Client: The target site has a tryptophan on a loop, near strands and a helix. The protein is a TonB C-terminal domain-containing protein from a Chitinophagaceae bacterium.

Target: MKRQKLKRPPVQHRTRKVGELVEAVHQWPEFPGGGDVFMKYLDKVGKDVGEFLPKGVTKAYVQVEFIVDKDGVPVNFKILKGVKEGEELEDELIIRMEDMGTWKPALLHGKPVAKKMIQTITVEKP

Starting minibinder: QRKAIILVEKRRSPNTGKFYFFVQVEYIDPDDDDQPGPMFKFKDKKEFEEITNETGDFSENVVKEILKKAEELKNQ

Here is the predicted structure of the unmutated complex.
Amino acid sequence: MKRQKLKRPPVQHRTRKVGELVEAVHQWPEFPGGGDVFMKYLDKVGKDVGEFLPKGVTKAYVQVEFIVDKDGVPVNFKILKGVKEGEELEDELIIRMEDMGTWKPALLHGKPVAKKMIQTITVEKP
Amino acid sequence: QRKAIILVEKRRSPNTGKFYFFVQVEYIDPDDDDQPGPMFKFKDKKEFEEITNETGDFSENVVKEILKKAEELKNQ
Repeated sequence: MKRQKLKRPPVQHRTRKVGELVEAVHQWPEFPGGGDVFMKYLDKVGKDVGEFLPKGVTKAYVQVEFIVDKDGVPVNFKILKGVKEGEELEDELIIRMEDMGTWKPALLHGKPVAKKMIQTITVEKP
Repeated sequence: QRKAIILVEKRRSPNTGKFYFFVQVEYIDPDDDDQPGPMFKFKDKKEFEEITNETGDFSENVVKEILKKAEELKNQ
């Protein structure tokens, strides 16, 4: 039972100017190791951050926007749909997603371009 | 009524060996700024409905199309 919630210090996340975003690409960004490896990574992240779910919440679906820039770096993370009183959960999720490493960037006519991604992540208490 | 490109793939989970559906939605709407749709996965209809009720701003047509594609893949 919490009588008073202490304020966390702000967490700084990776922000970058990304230039022009394109609507359609010939090749979508690819996580290192491919799409199945990405889903495995997200399953682990969702379980690892489950301990930060607010009291009384055992499962949540969090929607995260980010950009894979033309160098393949995941930047500009934004929570589109989060969890009530889930600020700590959301920060911990972004921290781990920033650790994804370098993607293969999206390609338009063979040229690397920045692409916005929206990913839904299942978060569960262990 | 937004136009959407919808990809649904039947994939095998490396963690459990069981099948799941991967969904990728990209909206095409000449009247709005370029808006990517969400990517998500689900193993069954219950999970799909949980996700779409909680996070997705999906039109009824997009929801129906995703389910239709998943049913076609399930029967393969």

What is the evidence?

Consultant: Every structure and binding effect here is a computed prediction, with nothing measured experimentally.

Client: What do the binder mutations I51L and E54V do?

Consultant: The variant is predicted to bind worse than the starting design. Both original residues rest against the target's Tyr61. No reliable binding arrangement emerges, so contacts cannot explain the loss.

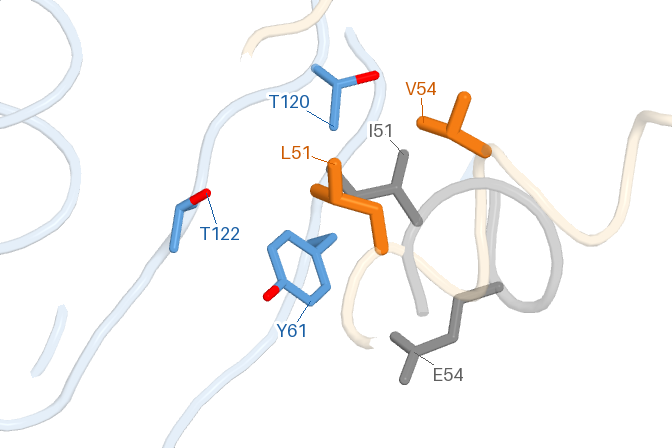
I51L and E54V near target Tyr61, with old side chains gray, new ones orange and target residues blue. In every panel, a dashed line is a polar contact in that particular model; a bond that most other predictions lack is treated as absent in the text.

Client: And I28L, M39Y, K41E and E54M?

Consultant: Predicted binding is weaker, with no dependable placement. The binder's Lys41 forms a salt bridge with the target's Asp43, which glutamate would presumably repel, though the other mutations could also contribute.

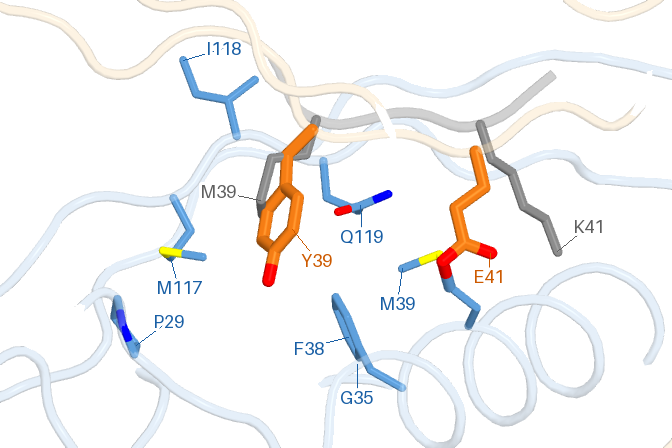
M39Y and K41E near target Met39, Met117 and Gln119.

Client: What about R11V, N15Q, E26K and P36W?

Consultant: They are predicted to diminish binding, and the geometry is uncertain. Replacing the binder's Glu26 with lysine may turn a salt bridge to the target's Lys115 into repulsion.

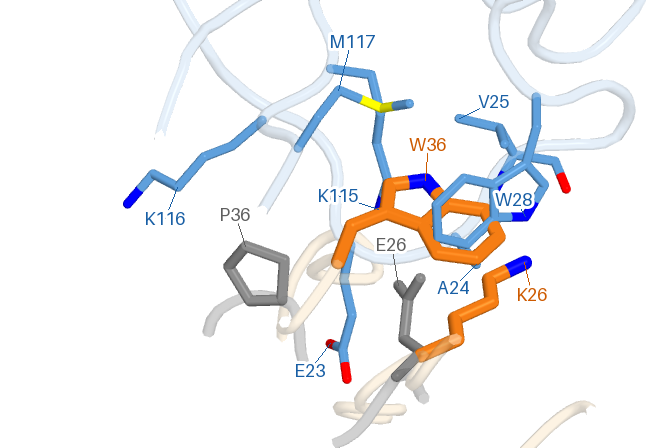
P36W and E26K, overlaid on the earlier pose, near target Trp28 and Lys115.

Client: M39L with G56Y?

Consultant: This pair is predicted to bind worse. The binder's Met39 lies against target Met117 and Gln119, while its Gly56 has no consistent partner. Without a trustworthy model, the cause stays open.

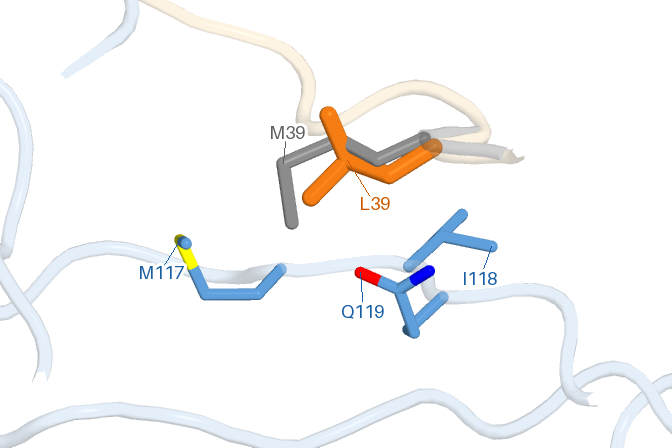
M39L, overlaid on the earlier pose, near target Met117 and Gln119.

Client: F40H and K41Q?

Consultant: Predicted binding is weaker, and placement is unclear. The binder's Phe40 covers target Thr120. A more polar ring there, or losing the charge that pairs with target Asp43, could be responsible.

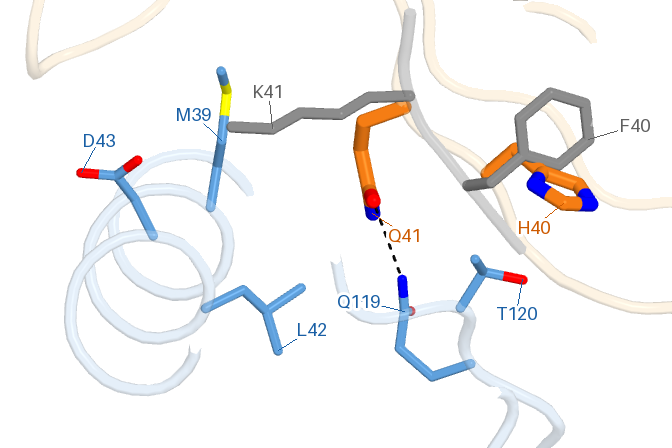
F40H and K41Q near target Asp43 and Thr120.

Client: D34N and M39Q?

Consultant: Together they are predicted to boost binding, making this the best design so far. The binder's Asn34 removes a negative charge beside target Glu23. Its Gln39 keeps the backbone bonds to target Ile118 and Thr120, and trades methionine's packing for a hydrogen bond to Gln119. Either could help.

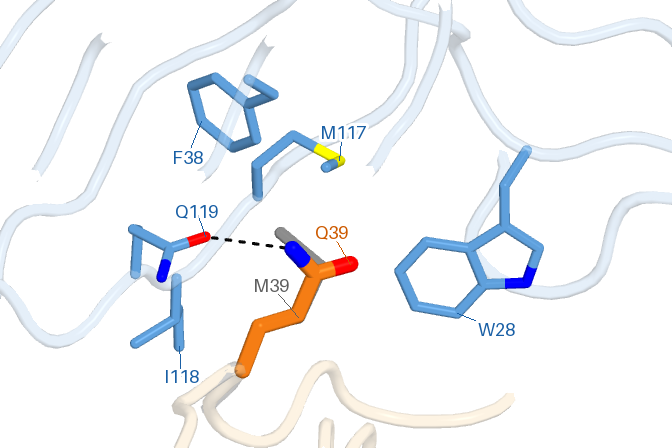
M39Q near target Met117, Ile118 and Gln119.

Client: On that design, Y20R, N34D, Q39H and E47V?

Consultant: Predicted binding is far weaker, without a credible arrangement. The variant restores the charge near target Glu23 and removes side chains that hydrogen-bond to target Asp36 and Gln119, all plausible costs.

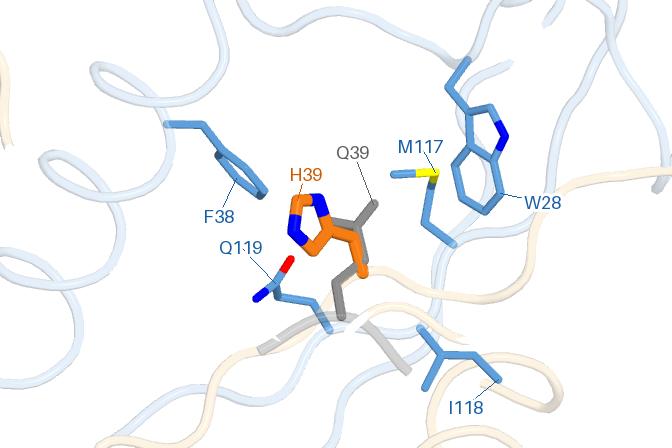
Q39H, overlaid on the earlier pose, near target Phe38 and Gln119.

Client: R11Y and Q39Y?

Consultant: The variant is predicted to bind much worse and has no settled position. The binder's Arg11 touches target Asp36, and its Gln39 bonds to target Gln119. Bulky rings may suit these polar partners poorly.

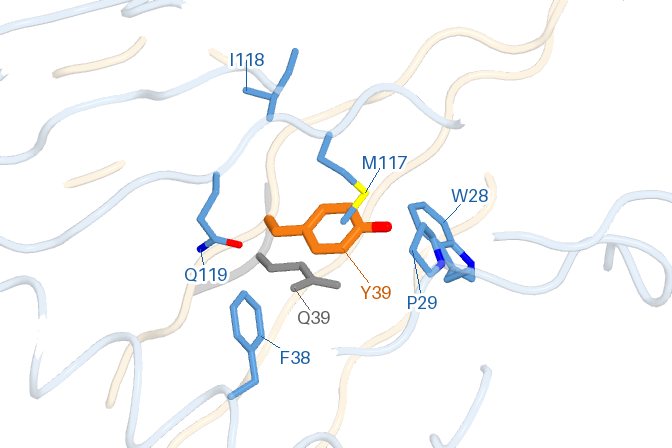
Q39Y near target Trp28, Phe38 and Gln119.

Client: L7N and E54A?

Consultant: Predicted binding is stronger, and both carry forward. Binder position 7 still has no regular partner, and Ala54 keeps contact with target Tyr61. Elsewhere, the binder's Asp57 gains a hydrogen bond to target Gln63, so the benefit may be indirect.

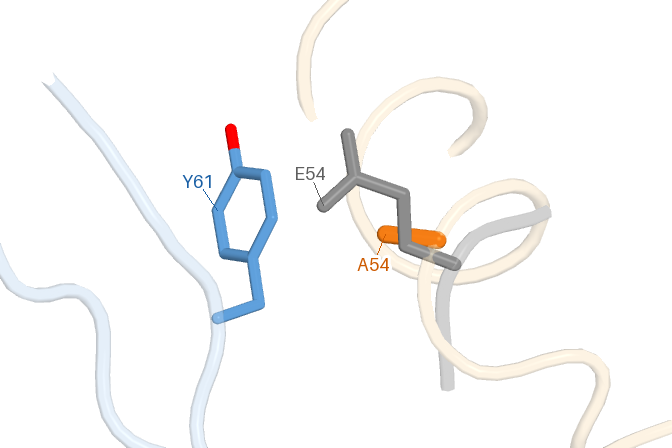
E54A beside target Tyr61.

Client: N34E and F40H?

Consultant: These are predicted to diminish binding sharply, leaving the geometry unresolved. Glutamate could repel target Glu23, and histidine again replaces the hydrophobic ring over target Thr120.

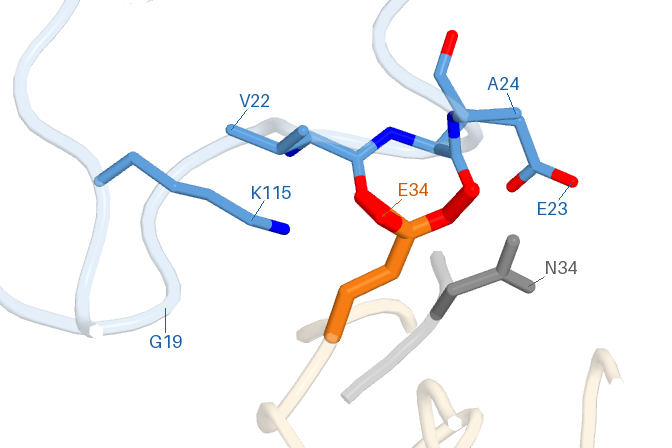
N34E near target Glu23 and Lys115.

Client: Q24R and K68E?

Consultant: This variant is predicted to bind better and becomes the best design so far. The binder's Arg24 lies against target Trp28, as glutamine did, and its Glu68 makes no lasting contact. Arginine can stack favorably on aromatic rings, but the contacts do not establish the cause.

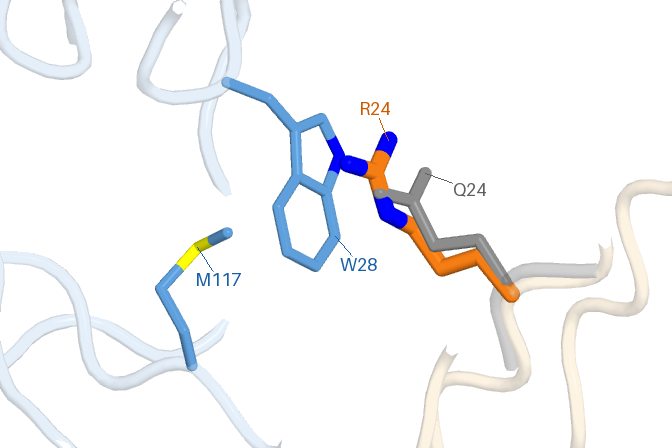
Q24R near target Trp28 and Met117.

Client: R24M and Q39N?

Consultant: Predicted binding is much weaker. The binder's Met24 still touches target Trp28, but without a charge. Its Asn39 keeps the backbone bonds yet loses the side-chain bond to target Gln119, perhaps because it is too short.

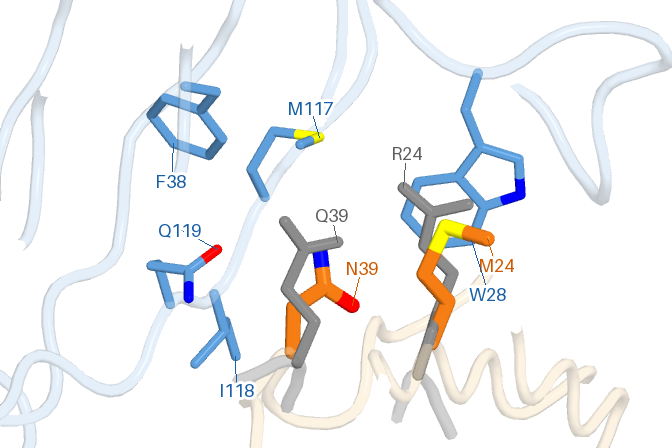
R24M and Q39N near target Trp28 and Gln119.

Client: N15S and E26N?

Consultant: They are predicted to bind worse. The binder's Ser15 only grazes target Lys40, where asparagine made a hydrogen bond. Its Asn26 stays against target Trp28 but loses the link to Lys115. Both shorter side chains give up polar contacts.

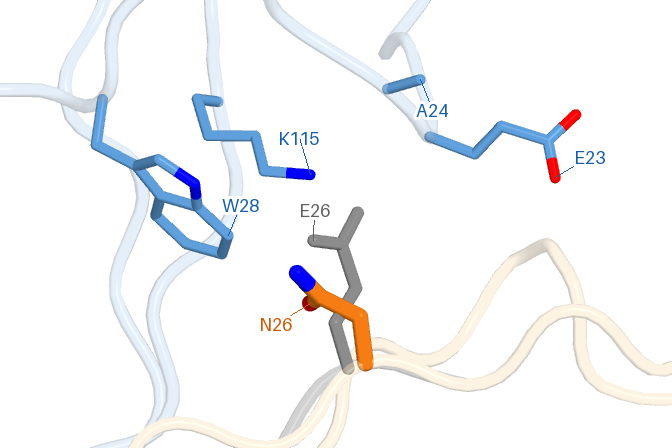
E26N near target Trp28 and Lys115.

Client: P14Y, Y20H, Q39N and A54I?

Consultant: Predicted binding is far weaker, and the binder sits differently. Its Tyr14 reaches target Glu30 and Lys104, while His20 and Ile54 lose their partners and Asn39 no longer pairs with target Ile118. The new contacts apparently fail to compensate.

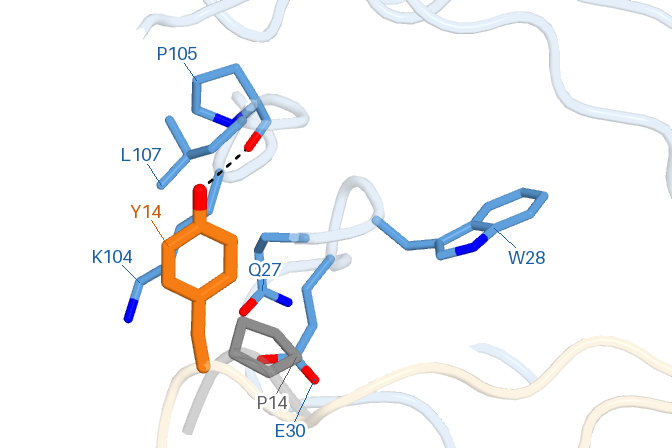
P14Y near target Glu30 and Lys104, with the old binder overlaid on the new pose.

Client: P38Y and Q39R?

Consultant: The pair is predicted to diminish binding greatly. The binder's Tyr38 meets target Ile118, and its Arg39 reaches Trp28 and Phe38. However, contacts with target Asp36 and Lys40 are lost, so the long arginine may be displacing the binder from that helix.

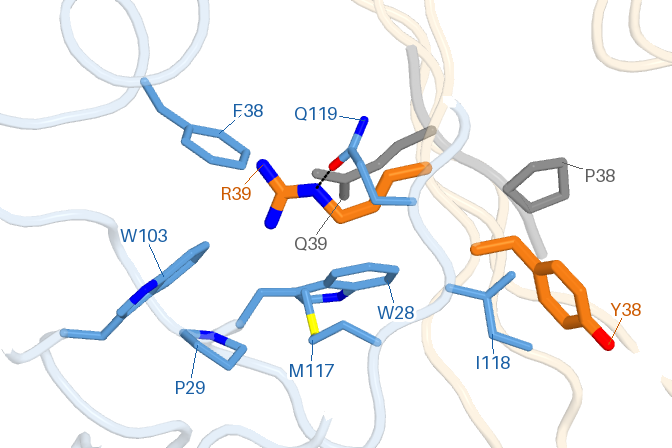
P38Y and Q39R near target Trp28, Phe38 and Ile118.

Client: N15S, G37L, P38Y and K69M?

Consultant: The variant is predicted to bind better, in a shifted position, and is the best design so far. Where glycine hardly touched, the binder's Leu37 nestles against target Trp28 and Met117 and pairs backbones with Lys116 and Ile118. Its Tyr38 rests on target Ile118, Met69 gains contact with target residues 14 to 16, and Ala4 pairs with target Val18. Its Ser15 is free, and some contacts with target Asp36 disappear. The broader strand interface probably helps, but no mutation is isolated.

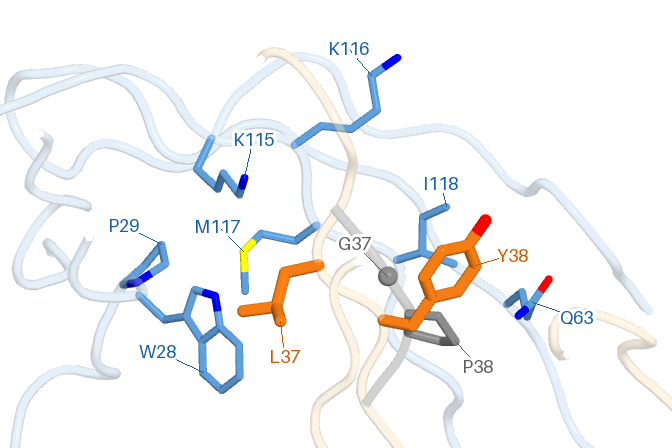
G37L and P38Y near target Trp28, Met117 and Ile118, with the old binder overlaid on the new pose.

Client: K3P and E26Q?

Consultant: Predicted binding is about the same, so neither is kept. The binder's Pro3 loses a hydrogen bond to target Glu20's backbone. Its Gln26 leaves target Trp28 but hydrogen-bonds to Lys115, possibly substituting for the salt bridge.

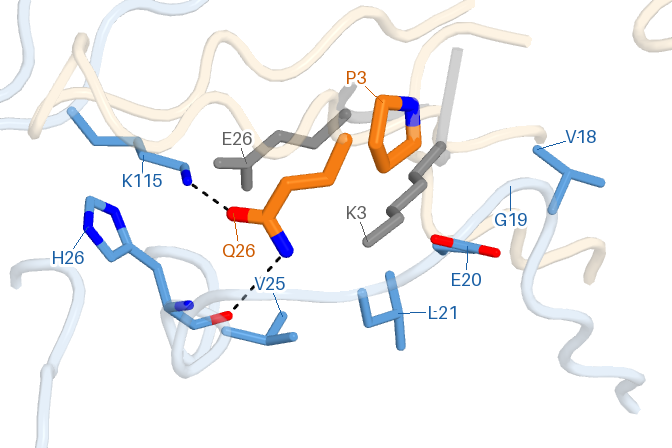
K3P and E26Q near target Glu20 and Lys115.

Client: E9S and E26Q?

Consultant: Predicted binding hardly changes, and these are not kept either. The binder's Ser9 retains target His13 but loses Val11. Its Gln26 hydrogen-bonds to both Trp28 and Lys115 on the target, again suggesting that a charge is optional here.

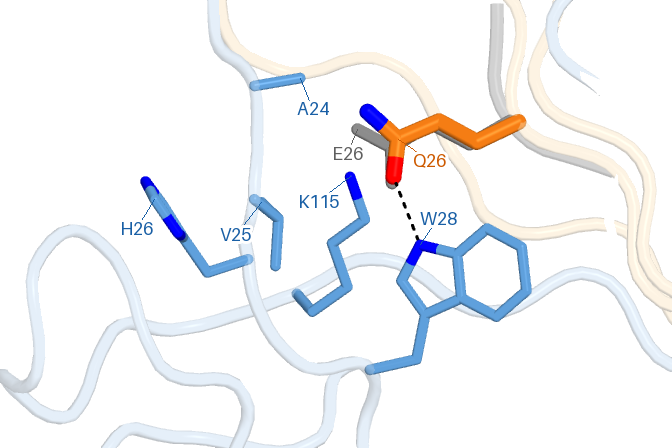
E26Q near target Trp28 and Lys115.

Client: Which design is best overall?

Consultant: It carries L7N, N15S, Q24R, D34N, G37L, P38Y, M39Q, E54A, K68E and K69M, and is predicted to bind far better than the start, with a confidently modelled interface.

Final design: QRKAIINVEKRRSPSTGKFYFFVRVEYIDPDDDNQPLYQFKFKDKKEFEEITNATGDFSENVVKEILEMAEELKNQ

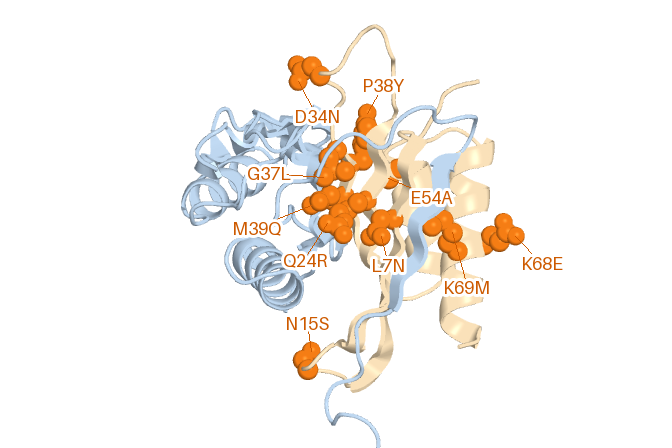
The final complex, with the target pale blue, the binder pale orange and changed side chains as orange spheres.

Client: What does this target want from a binder?

Consultant: The predictions favor backbone pairing along two target strands: binder positions 37 to 39 with Lys116 to Thr120, and positions 4 to 10 with Gln12 to Val18. They favor surrounding target Trp28 with hydrophobic Leu37, Arg24 and glutamate or glutamine at 26, which also reaches target Lys115.

Glutamine suits binder position 39, bonding to target Gln119, with Phe40 over Thr120 and Lys41 facing Asp43. The binder's Tyr20 and Phe22 cover target Met39, and its first helix covers Tyr61. Its second helix offers Met69 and acidic residues to target Arg14 and Arg16.

The predictions argue against negative charge at binder position 34, histidine at 40, and aromatic residues, asparagine or arginine at 39, though each of these comes only from combined mutations.